User: A tyrosine on one of the target's helices lies against both CDR1 and CDR2 of a nanobody. The target is a 4'-phosphopantetheinyl transferase family protein from Bacillaceae.

Target sequence: MIYGTGIDIVQHSSVEKMLKKGTFQPFIRKWFSEYELHLIKMASSQIKQFSVLFSIKEAFIKASNGIAKLKDTRKITILKYHDSYEIVGFYKEFLNDKTYSIDISQNDLYTISSICIFYREGSSYD

Starting nanobody: QVQLQESGGGSVQAGGSLTLSCAASGYISEDAVMGWFRQAPGKENEGVAAILLSYGATTYADSVKGRFTISRDNAKDTVYLRMNSLKPEDTAIYYCASTQYDDDEDEVKEYWGQGTQVTVSS

The predicted pose of the binder on its target:
């Protein structure tokens, strides 16, 4: 049974404008964990890496049905494994009884991330 | 207050190996990232490798992927950088750094070592 879904689209030109002010500006630090900031800083394309992480977080907030809040965005910690991503940190307990998929599509102008969260067998929505 | 002490630097021939260590004293949060940065003469500081202490997740600069490995000894609050297949372009001062976000003060706490020289001869 589907718990929730979310999708987010990020325009790379908007990210480029934001990063002109520096990767570690105070508001960027409120959105990303320190690990994620290092991922962005060390990536071959900082714009694309930022866009993936940001869109995953926005999609997760939408899919969480009010459990994840915009003010807690840096607590949505995304680990990178080669070509896949995992949500950990504060929300790991929320996800412990669920399964989810993260799907990412990207071209030179946009990044799109979608998340679908499912109840695990024997789980129910309260 | 956190203090970071690097060790293990030195001179080596191209193709050789070195292992750097960074010992932390004081409190480091499990959410902290520890990592290595380097600065070669006439170049900007660049990130080399980092590890998220809580989950052990790592990231590497493209220039060192497959040659360098970052790891952590949880019992000692020490991180290591094992550097294999060293090239002359790896010559730099290597700095250990620790960063974490302080929710109460709404700011990043950054700590840096004094650096250790790595020199790779051709």
């Amino acid at each position: 049974m589907i718990y929730g879904t979310g999708i987010d689209i990020v325009q790379h030109s908007s990210v480029e404008k934001m990063l002109k002010k520096g990767t570690f500006q105070p508001f960027i630090r409120k959105w990303f964990s320190e690990y994620e900031l290092h991922l962005i800083k060390m990536a071959s394309s900082q714009i694309k890496q930022f866009s993936v992480l940001f869109s995953i977080k926005e999609a997760f907030i939408k899919a969480s049905n009010g459990i994840a809040k915009l003010k807690d965005t840096r607590k949505i910690t995304i680990l990178k494994y080669h070509d896949s991503y995992e949500i950990v940190g504060f929300y790991k307990e929320f996800l412990n009884d669920k399964t989810y998929s993260i799907d990412i599509s990207q071209n030179d102008l946009y990044t799109i991330s979608s998340i679908c969260i499912f109840y695990r067998e024997g789980s129910s929505y309260d | 207050q956190v203090q970071l002490q690097e060790s293990g630097g030195g001179s080596v021939q191209a193709g050789g190996s070195l292992t750097l260590s960074c010992a932390a004293s004081g409190y480091i949060s499990e959410d902290a990232v520890m990592g290595w940065f380097r600065q070669a003469p006439g170049k900007e500081n660049e990130g080399v490798a980092a590890i998220l202490l809580s989950y052990g997740a790592t990231t590497y600069a493209d220039s060192v992927k497959g040659r360098f490995t970052i790891s952590r000894d949880n019992a000692k609050d020490t991180v290591y950088l094992r550097m294999n297949s060293l090239k002359p372009e790896d010559t730099a001062i290597y700095y250990c750094a620790s960063t974490q976000y302080d929710d109460d003060e709404d700011e990043v706490k950054e700590y840096w070592g004094q650096g250790t020289q790595v020199t790779v001869s051709s």

What surrounds that tyrosine?

Advisor: Numbering sequentially along each chain, it is the target's Y35. Nearby are helical residues R29, E34, H38, L39, M42 and R74, and strand residues L79 and V88. Every structure and effect here is predicted, and none comes from a binding measurement.

User: The first variant changes L to I at position 52, Q to G at 100 and Y to L at 101. The old residues respectively rest on the target's Y35, graze E34 and lie against R74. Which way does affinity move?

Advisor: Sharply downward, in the prediction, with no reliable pose. Losing the ring against the arginine may matter, but the three substitutions cannot be separated.

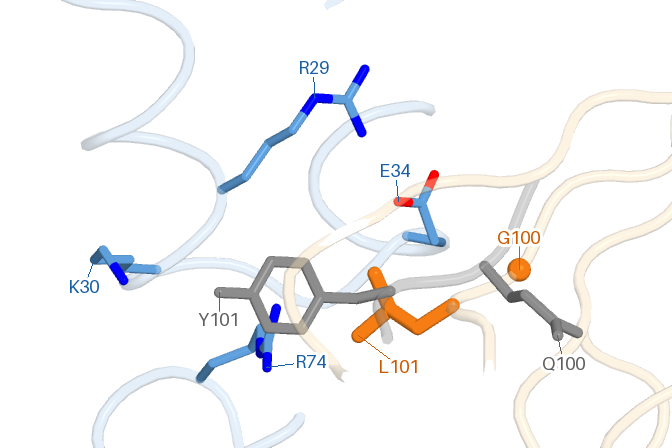
Y to L at 101 and Q to G at 100 near the target's R29, E34 and R74, with old side chains gray, new ones orange and target residues blue. Throughout, dashed lines are the polar contacts of just the one model drawn; the discussion ignores those that don't recur across predictions.

User: In CDR2, T59 touches the target's H38, L39 and M42. Tell me plainly whether T to N at position 59 helps or harms.

Advisor: It harms predicted binding badly, and the nanobody finds no convincing placement. Asparagine lacks threonine's methyl group, which this design may need against that helix.

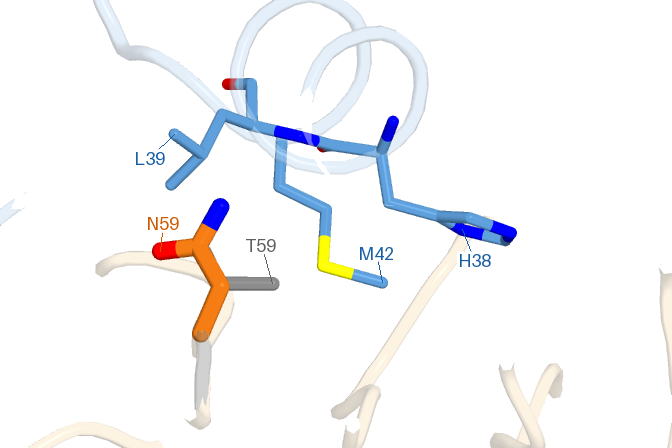
T to N at 59, laid onto the earlier pose, beside the target's H38, L39 and M42.

User: A57 sits against the target's Y35 and L79. With A to I at position 57, would the nanobody hold on more firmly?

Advisor: No, far less firmly, the model suggests. No dependable pose emerges, probably because the space is too tight for a branched side chain.

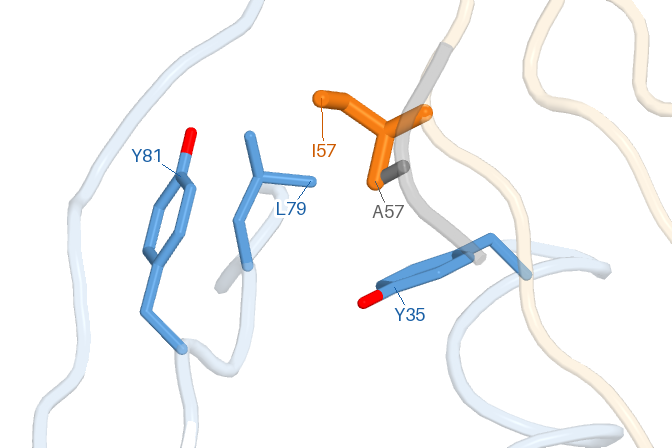
A to I at 57, with the target's Y35, L79 and Y81.

User: Any benefit from I to T at position 28, D to E at 103 and V to I at 108? I28 has no steady contact, D103 brushes the target's R74, and V108 lies on R29 and E34.

Advisor: None; together they are a predicted liability. T28 stays clear of the target, E103 brushes its K75 instead, and I108 keeps valine's partners. These contacts don't explain the decline.

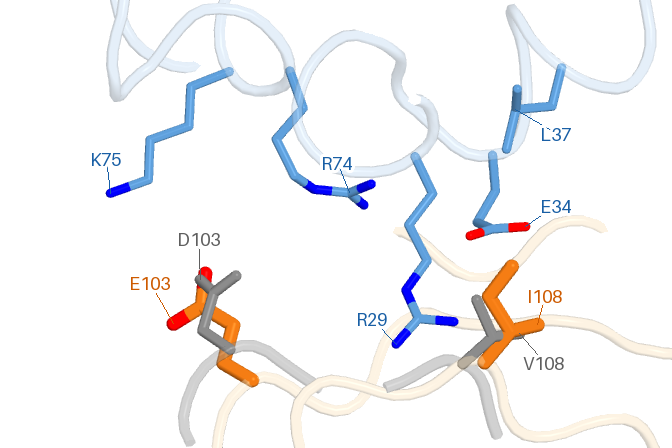
V to I at 108 and D to E at 103, near the target's R29, E34, R74 and K75.

User: A50 in CDR2 touches the target's H38. Can you tell me whether A to I at position 50 improves or worsens binding?

Advisor: It improves predicted binding, making this the best design so far. I50 reaches the target's Y35 and M42 as well as H38, while the nanobody's T59 lets go of H38. Isoleucine likely fills nonpolar space that alanine leaves empty.

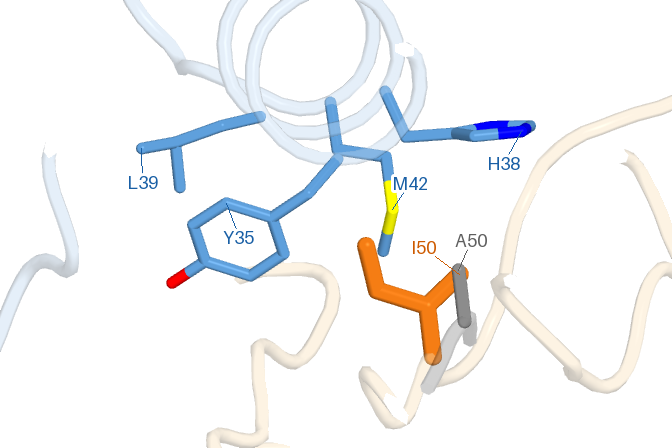
A to I at 50, among the target's Y35, H38, L39 and M42.

User: Y55 in CDR2 rests on the target's L79 and V88 and hydrogen-bonds to the G89 backbone. Where does affinity go with Y to K at position 55?

Advisor: Steeply down, as computed, leaving no trustworthy pose. A flexible, charged lysine is presumably a poor replacement for a flat ring on hydrophobic residues.

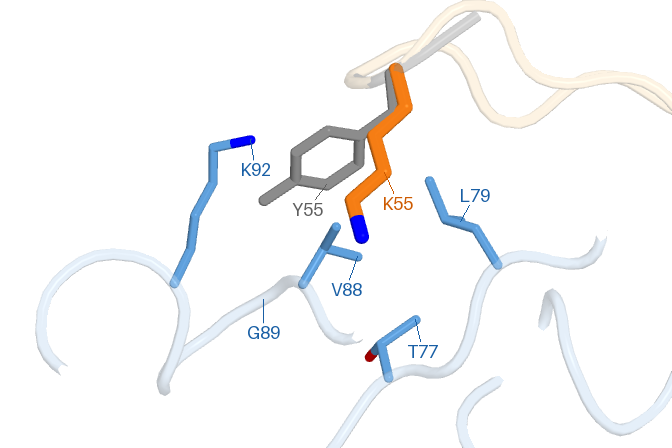
Y to K at 55, laid onto the earlier pose, near the target's L79, V88 and G89.

User: Does Y to D at position 55, replacing that same ring and hydrogen bond, help or harm?

Advisor: It does severe predicted harm, again without a settled pose. Since both charges fail, the missing tyrosine is the likelier cause.

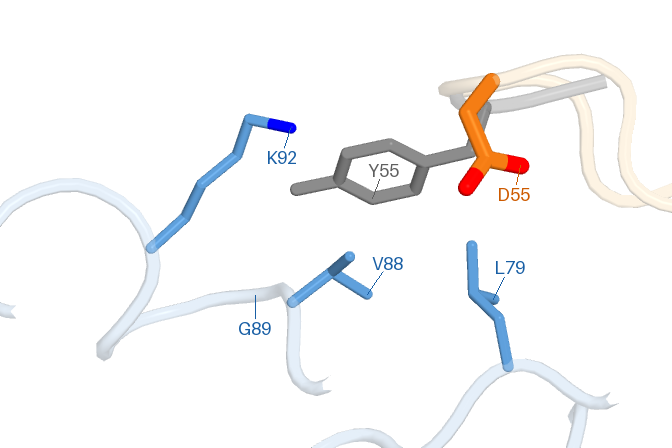
Y to D at 55, laid onto the earlier pose, near the target's L79, V88 and G89.

User: I50 contacts the target's Y35, H38 and M42. Would I to L at position 50 give a firmer hold?

Advisor: No, a much weaker one is predicted. L50 keeps H38 and M42 but misses Y35. The nanobody's F37 also loses the target's H38, and its T59 loses L39. The two side chains are isomers, so where they branch appears to matter.

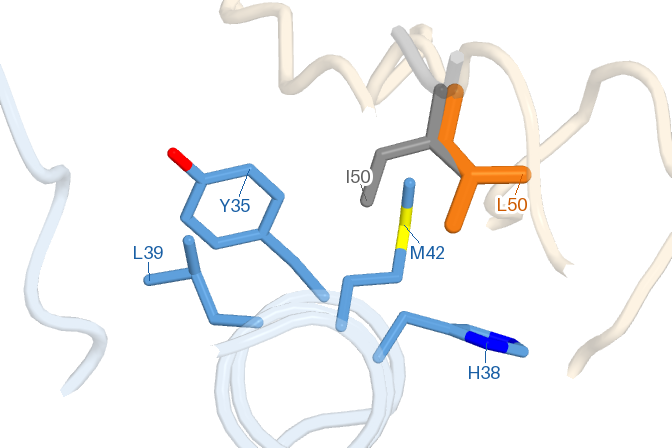
I to L at 50, with the target's Y35, H38, L39 and M42.

User: With I50 in place, T59 leans on the target's L39. Is there any benefit from T to N at position 59 now?

Advisor: Yes, a predicted benefit, and N59 joins the best design so far. It still touches L39, so its contacts don't explain the gain. The same substitution fails alongside A50; perhaps I50 takes over the packing on the target's H38 and M42, freeing position 59 to be more polar.

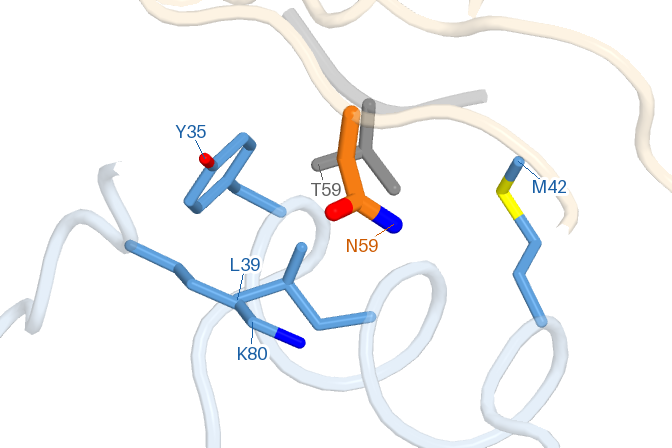
T to N at 59, beside the target's Y35, L39, M42 and K80.

User: Next come V to Y at position 33, Y to D at 101 and V to Y at 108. V33 meets the target's E34, Y35 and H38, Y101 meets R74, and V108 meets E34. Does binding improve or worsen?

Advisor: It worsens greatly in the model, with no credible pose. Two large rings may crowd the interface, though no single substitution can be blamed.

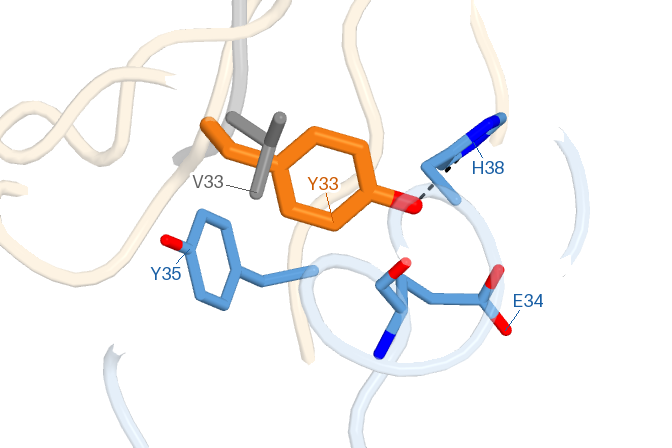
V to Y at 33, facing the target's E34, Y35 and H38.

User: Consider I to A at position 50, N to T at 59 and V to I at 108. I50 touches the target's Y35, H38 and M42, N59 touches L39, and V108 touches E34. Which direction does affinity take?

Advisor: Far downward, by prediction. A50 misses the target's Y35, although T59 adds M42 and I108 adds R29. Undoing both earlier gains probably accounts for much of this, and the share due to I108 is unknown.

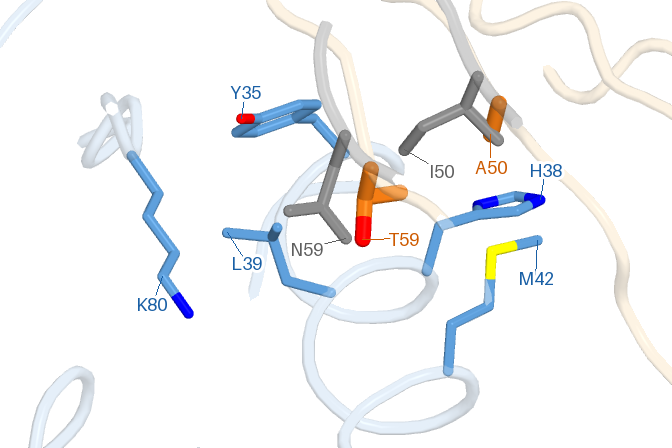
I to A at 50 and N to T at 59, near the target's Y35, H38, L39 and M42.

User: V108 in CDR3 rests on the target's E34. Plainly, does V to L at position 108 help or harm?

Advisor: It harms computed binding. L108 touches the same glutamate, so the extra carbon gains no new partner, and the reason for the loss is unclear.

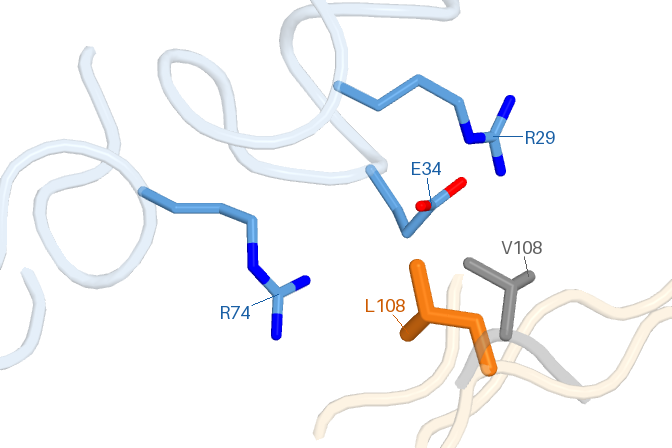
V to L at 108, with the target's R29, E34 and R74.

User: T58 only skims the target's Y35 and K80. Would T to L at position 58 tighten the grip?

Advisor: No, the predicted grip is about as firm as before, and T58 stays. Leucine skims the same residues, suggesting that this side chain points mostly away from the interface.

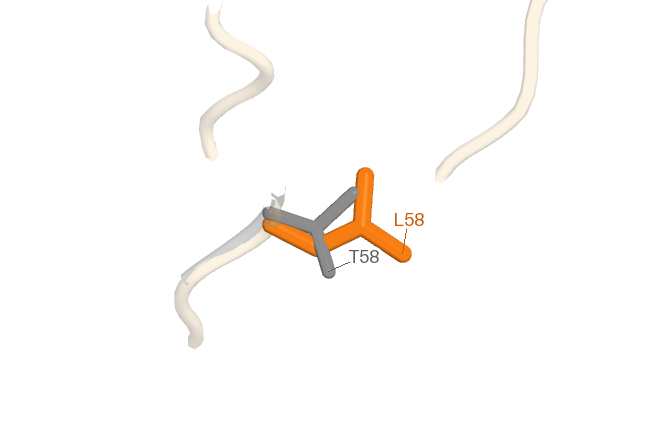
T to L at 58, with no target residue close enough to draw.

User: Any benefit from A to G at position 57, where the methyl group meets the target's Y35 and L79?

Advisor: None. It is a major predicted liability. G57 hardly reaches either residue, and the nanobody's Y55 loses its hydrogen bond to the target's G89. New contacts from its L52 to the target's L79 and its T99 to E34 do not compensate. With isoleucine also failing, alanine seems the size that fits, and it may steady the loop.

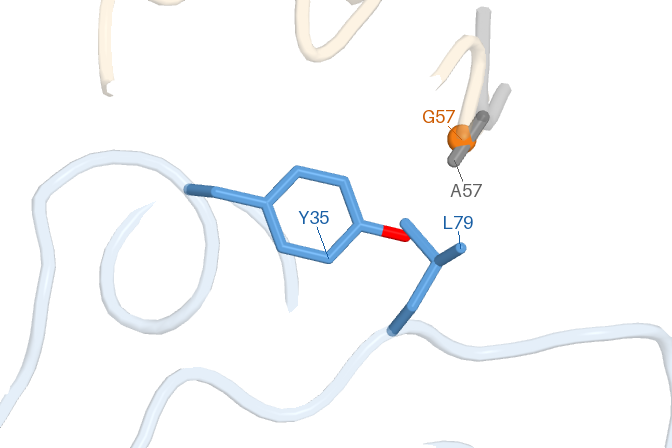
A to G at 57, beside the target's Y35 and L79.

User: Y55 still covers the target's L79 and V88 and bonds to G89. Does Y to R at position 55 improve or worsen binding?

Advisor: It worsens modelled binding considerably. R55 keeps L79 and forms a salt bridge with the target's E86, but gives up V88 and G89. An exposed ion pair apparently cannot replace the ring and its hydrogen bond.

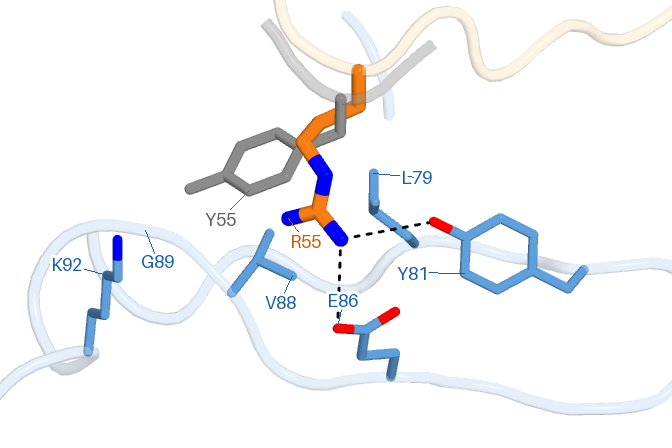
Y to R at 55, near the target's L79, E86, V88 and G89.

User: N59 lies against the target's L39. How does affinity move with N to M at position 59?

Advisor: Far downward, according to the model, which cannot place the nanobody reliably. Threonine and asparagine are both short and polar, so methionine may be too long or lack a useful hydrogen-bonding group.

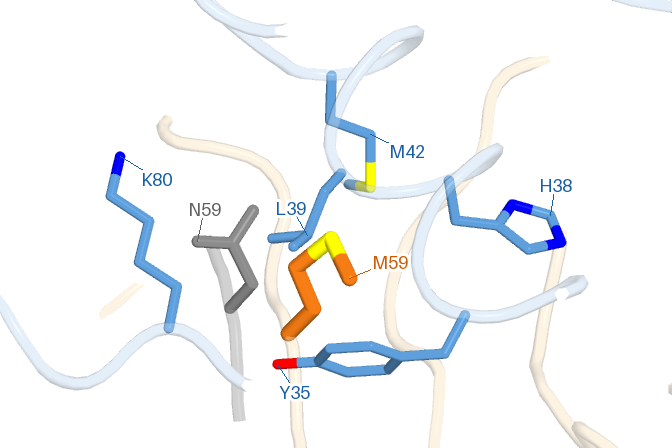
N to M at 59, among the target's Y35, L39, M42 and K80.

User: Now take D to N at position 31, T to V at 58 and D to E at 104. Neither aspartate has a steady contact, and T58 grazes the target's Y35 and K80. Do they help or harm?

Advisor: They help predicted binding, and all three enter the best design so far. N31 and E104 make no steady contact, and V58 just grazes K80. However, the nanobody's N59 now packs against the target's Y35 and hydrogen-bonds to both Y35 and the K80 backbone. The gain may be indirect, through a better-seated CDR2, but no one substitution can take the credit.

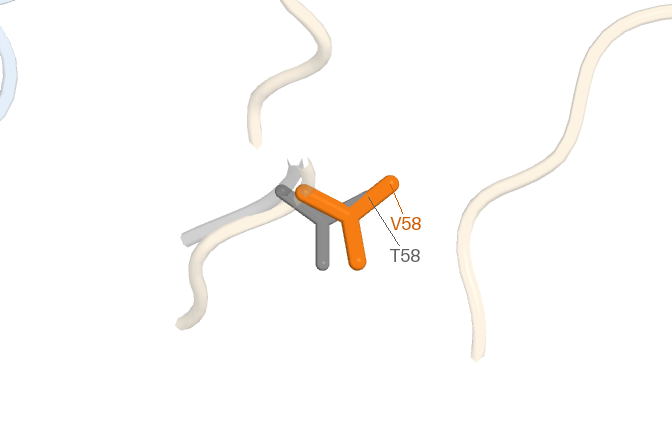
T to V at 58, with no target residue near enough to show.

User: In this design V108 touches the target's R29 and E34. Would V to L at position 108 make it hold more firmly?

Advisor: No, much less firmly, as predicted. L108 keeps only E34, and the nanobody's N59 loses its contacts with the target's Y35 and K80. Leucine may nudge the whole nanobody out of position.

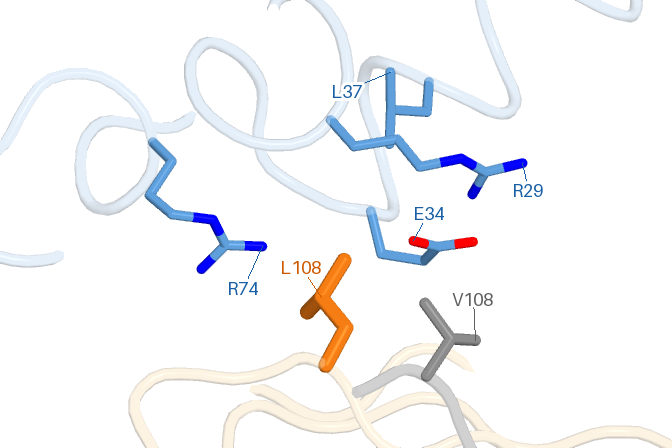
V to L at 108, near the target's R29, E34, L37 and R74.

User: Which design is best overall?

Advisor: The one carrying N31, I50, V58, N59 and E104. It has a confidently modelled interface and is predicted to bind far better than the starting nanobody.

Final sequence: QVQLQESGGGSVQAGGSLTLSCAASGYISENAVMGWFRQAPGKENEGVAIILLSYGAVNYADSVKGRFTISRDNAKDTVYLRMNSLKPEDTAIYYCASTQYDDEEDEVKEYWGQGTQVTVSS

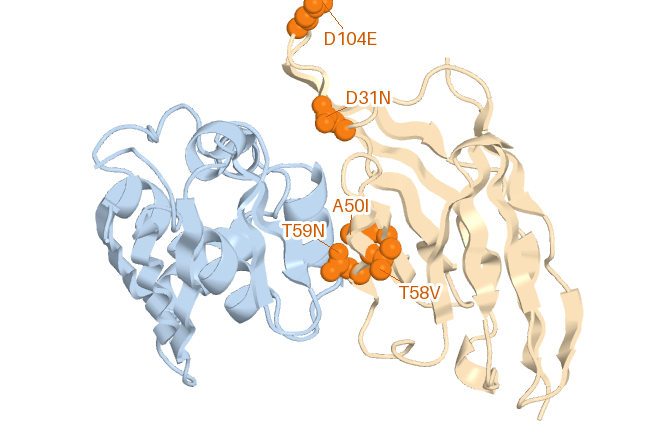
The whole final complex, with the target pale blue, the nanobody pale orange and side chains that differ from the start as orange spheres.

User: What does this target want from a binder?

Advisor: The predictions favor closely fitted packing around the target's Y35 and H38, chiefly from CDR2. That means isoleucine at binder position 50, reaching Y35, H38 and M42, and alanine at 57, against Y35 and L79. Position 55 favors tyrosine, covering L79 and V88 and bonding to the G89 backbone. With I50 present, 59 favors asparagine, which can hydrogen-bond to Y35 and the K80 backbone. Valine suits 108, against R29 and E34, while 58 tolerates some variety.

The binder's V33, L52 and Y101 also sit in the interface, but are never varied alone. Its F37 and T99 add contacts with the target's H38, and its D62 bonds to S44.

The predictions argue against charged residues at 55, anything bulky or as small as glycine at 57, methionine at 59, and leucine at 50 or 108. At these positions, shape appears to count for more than added hydrophobic bulk.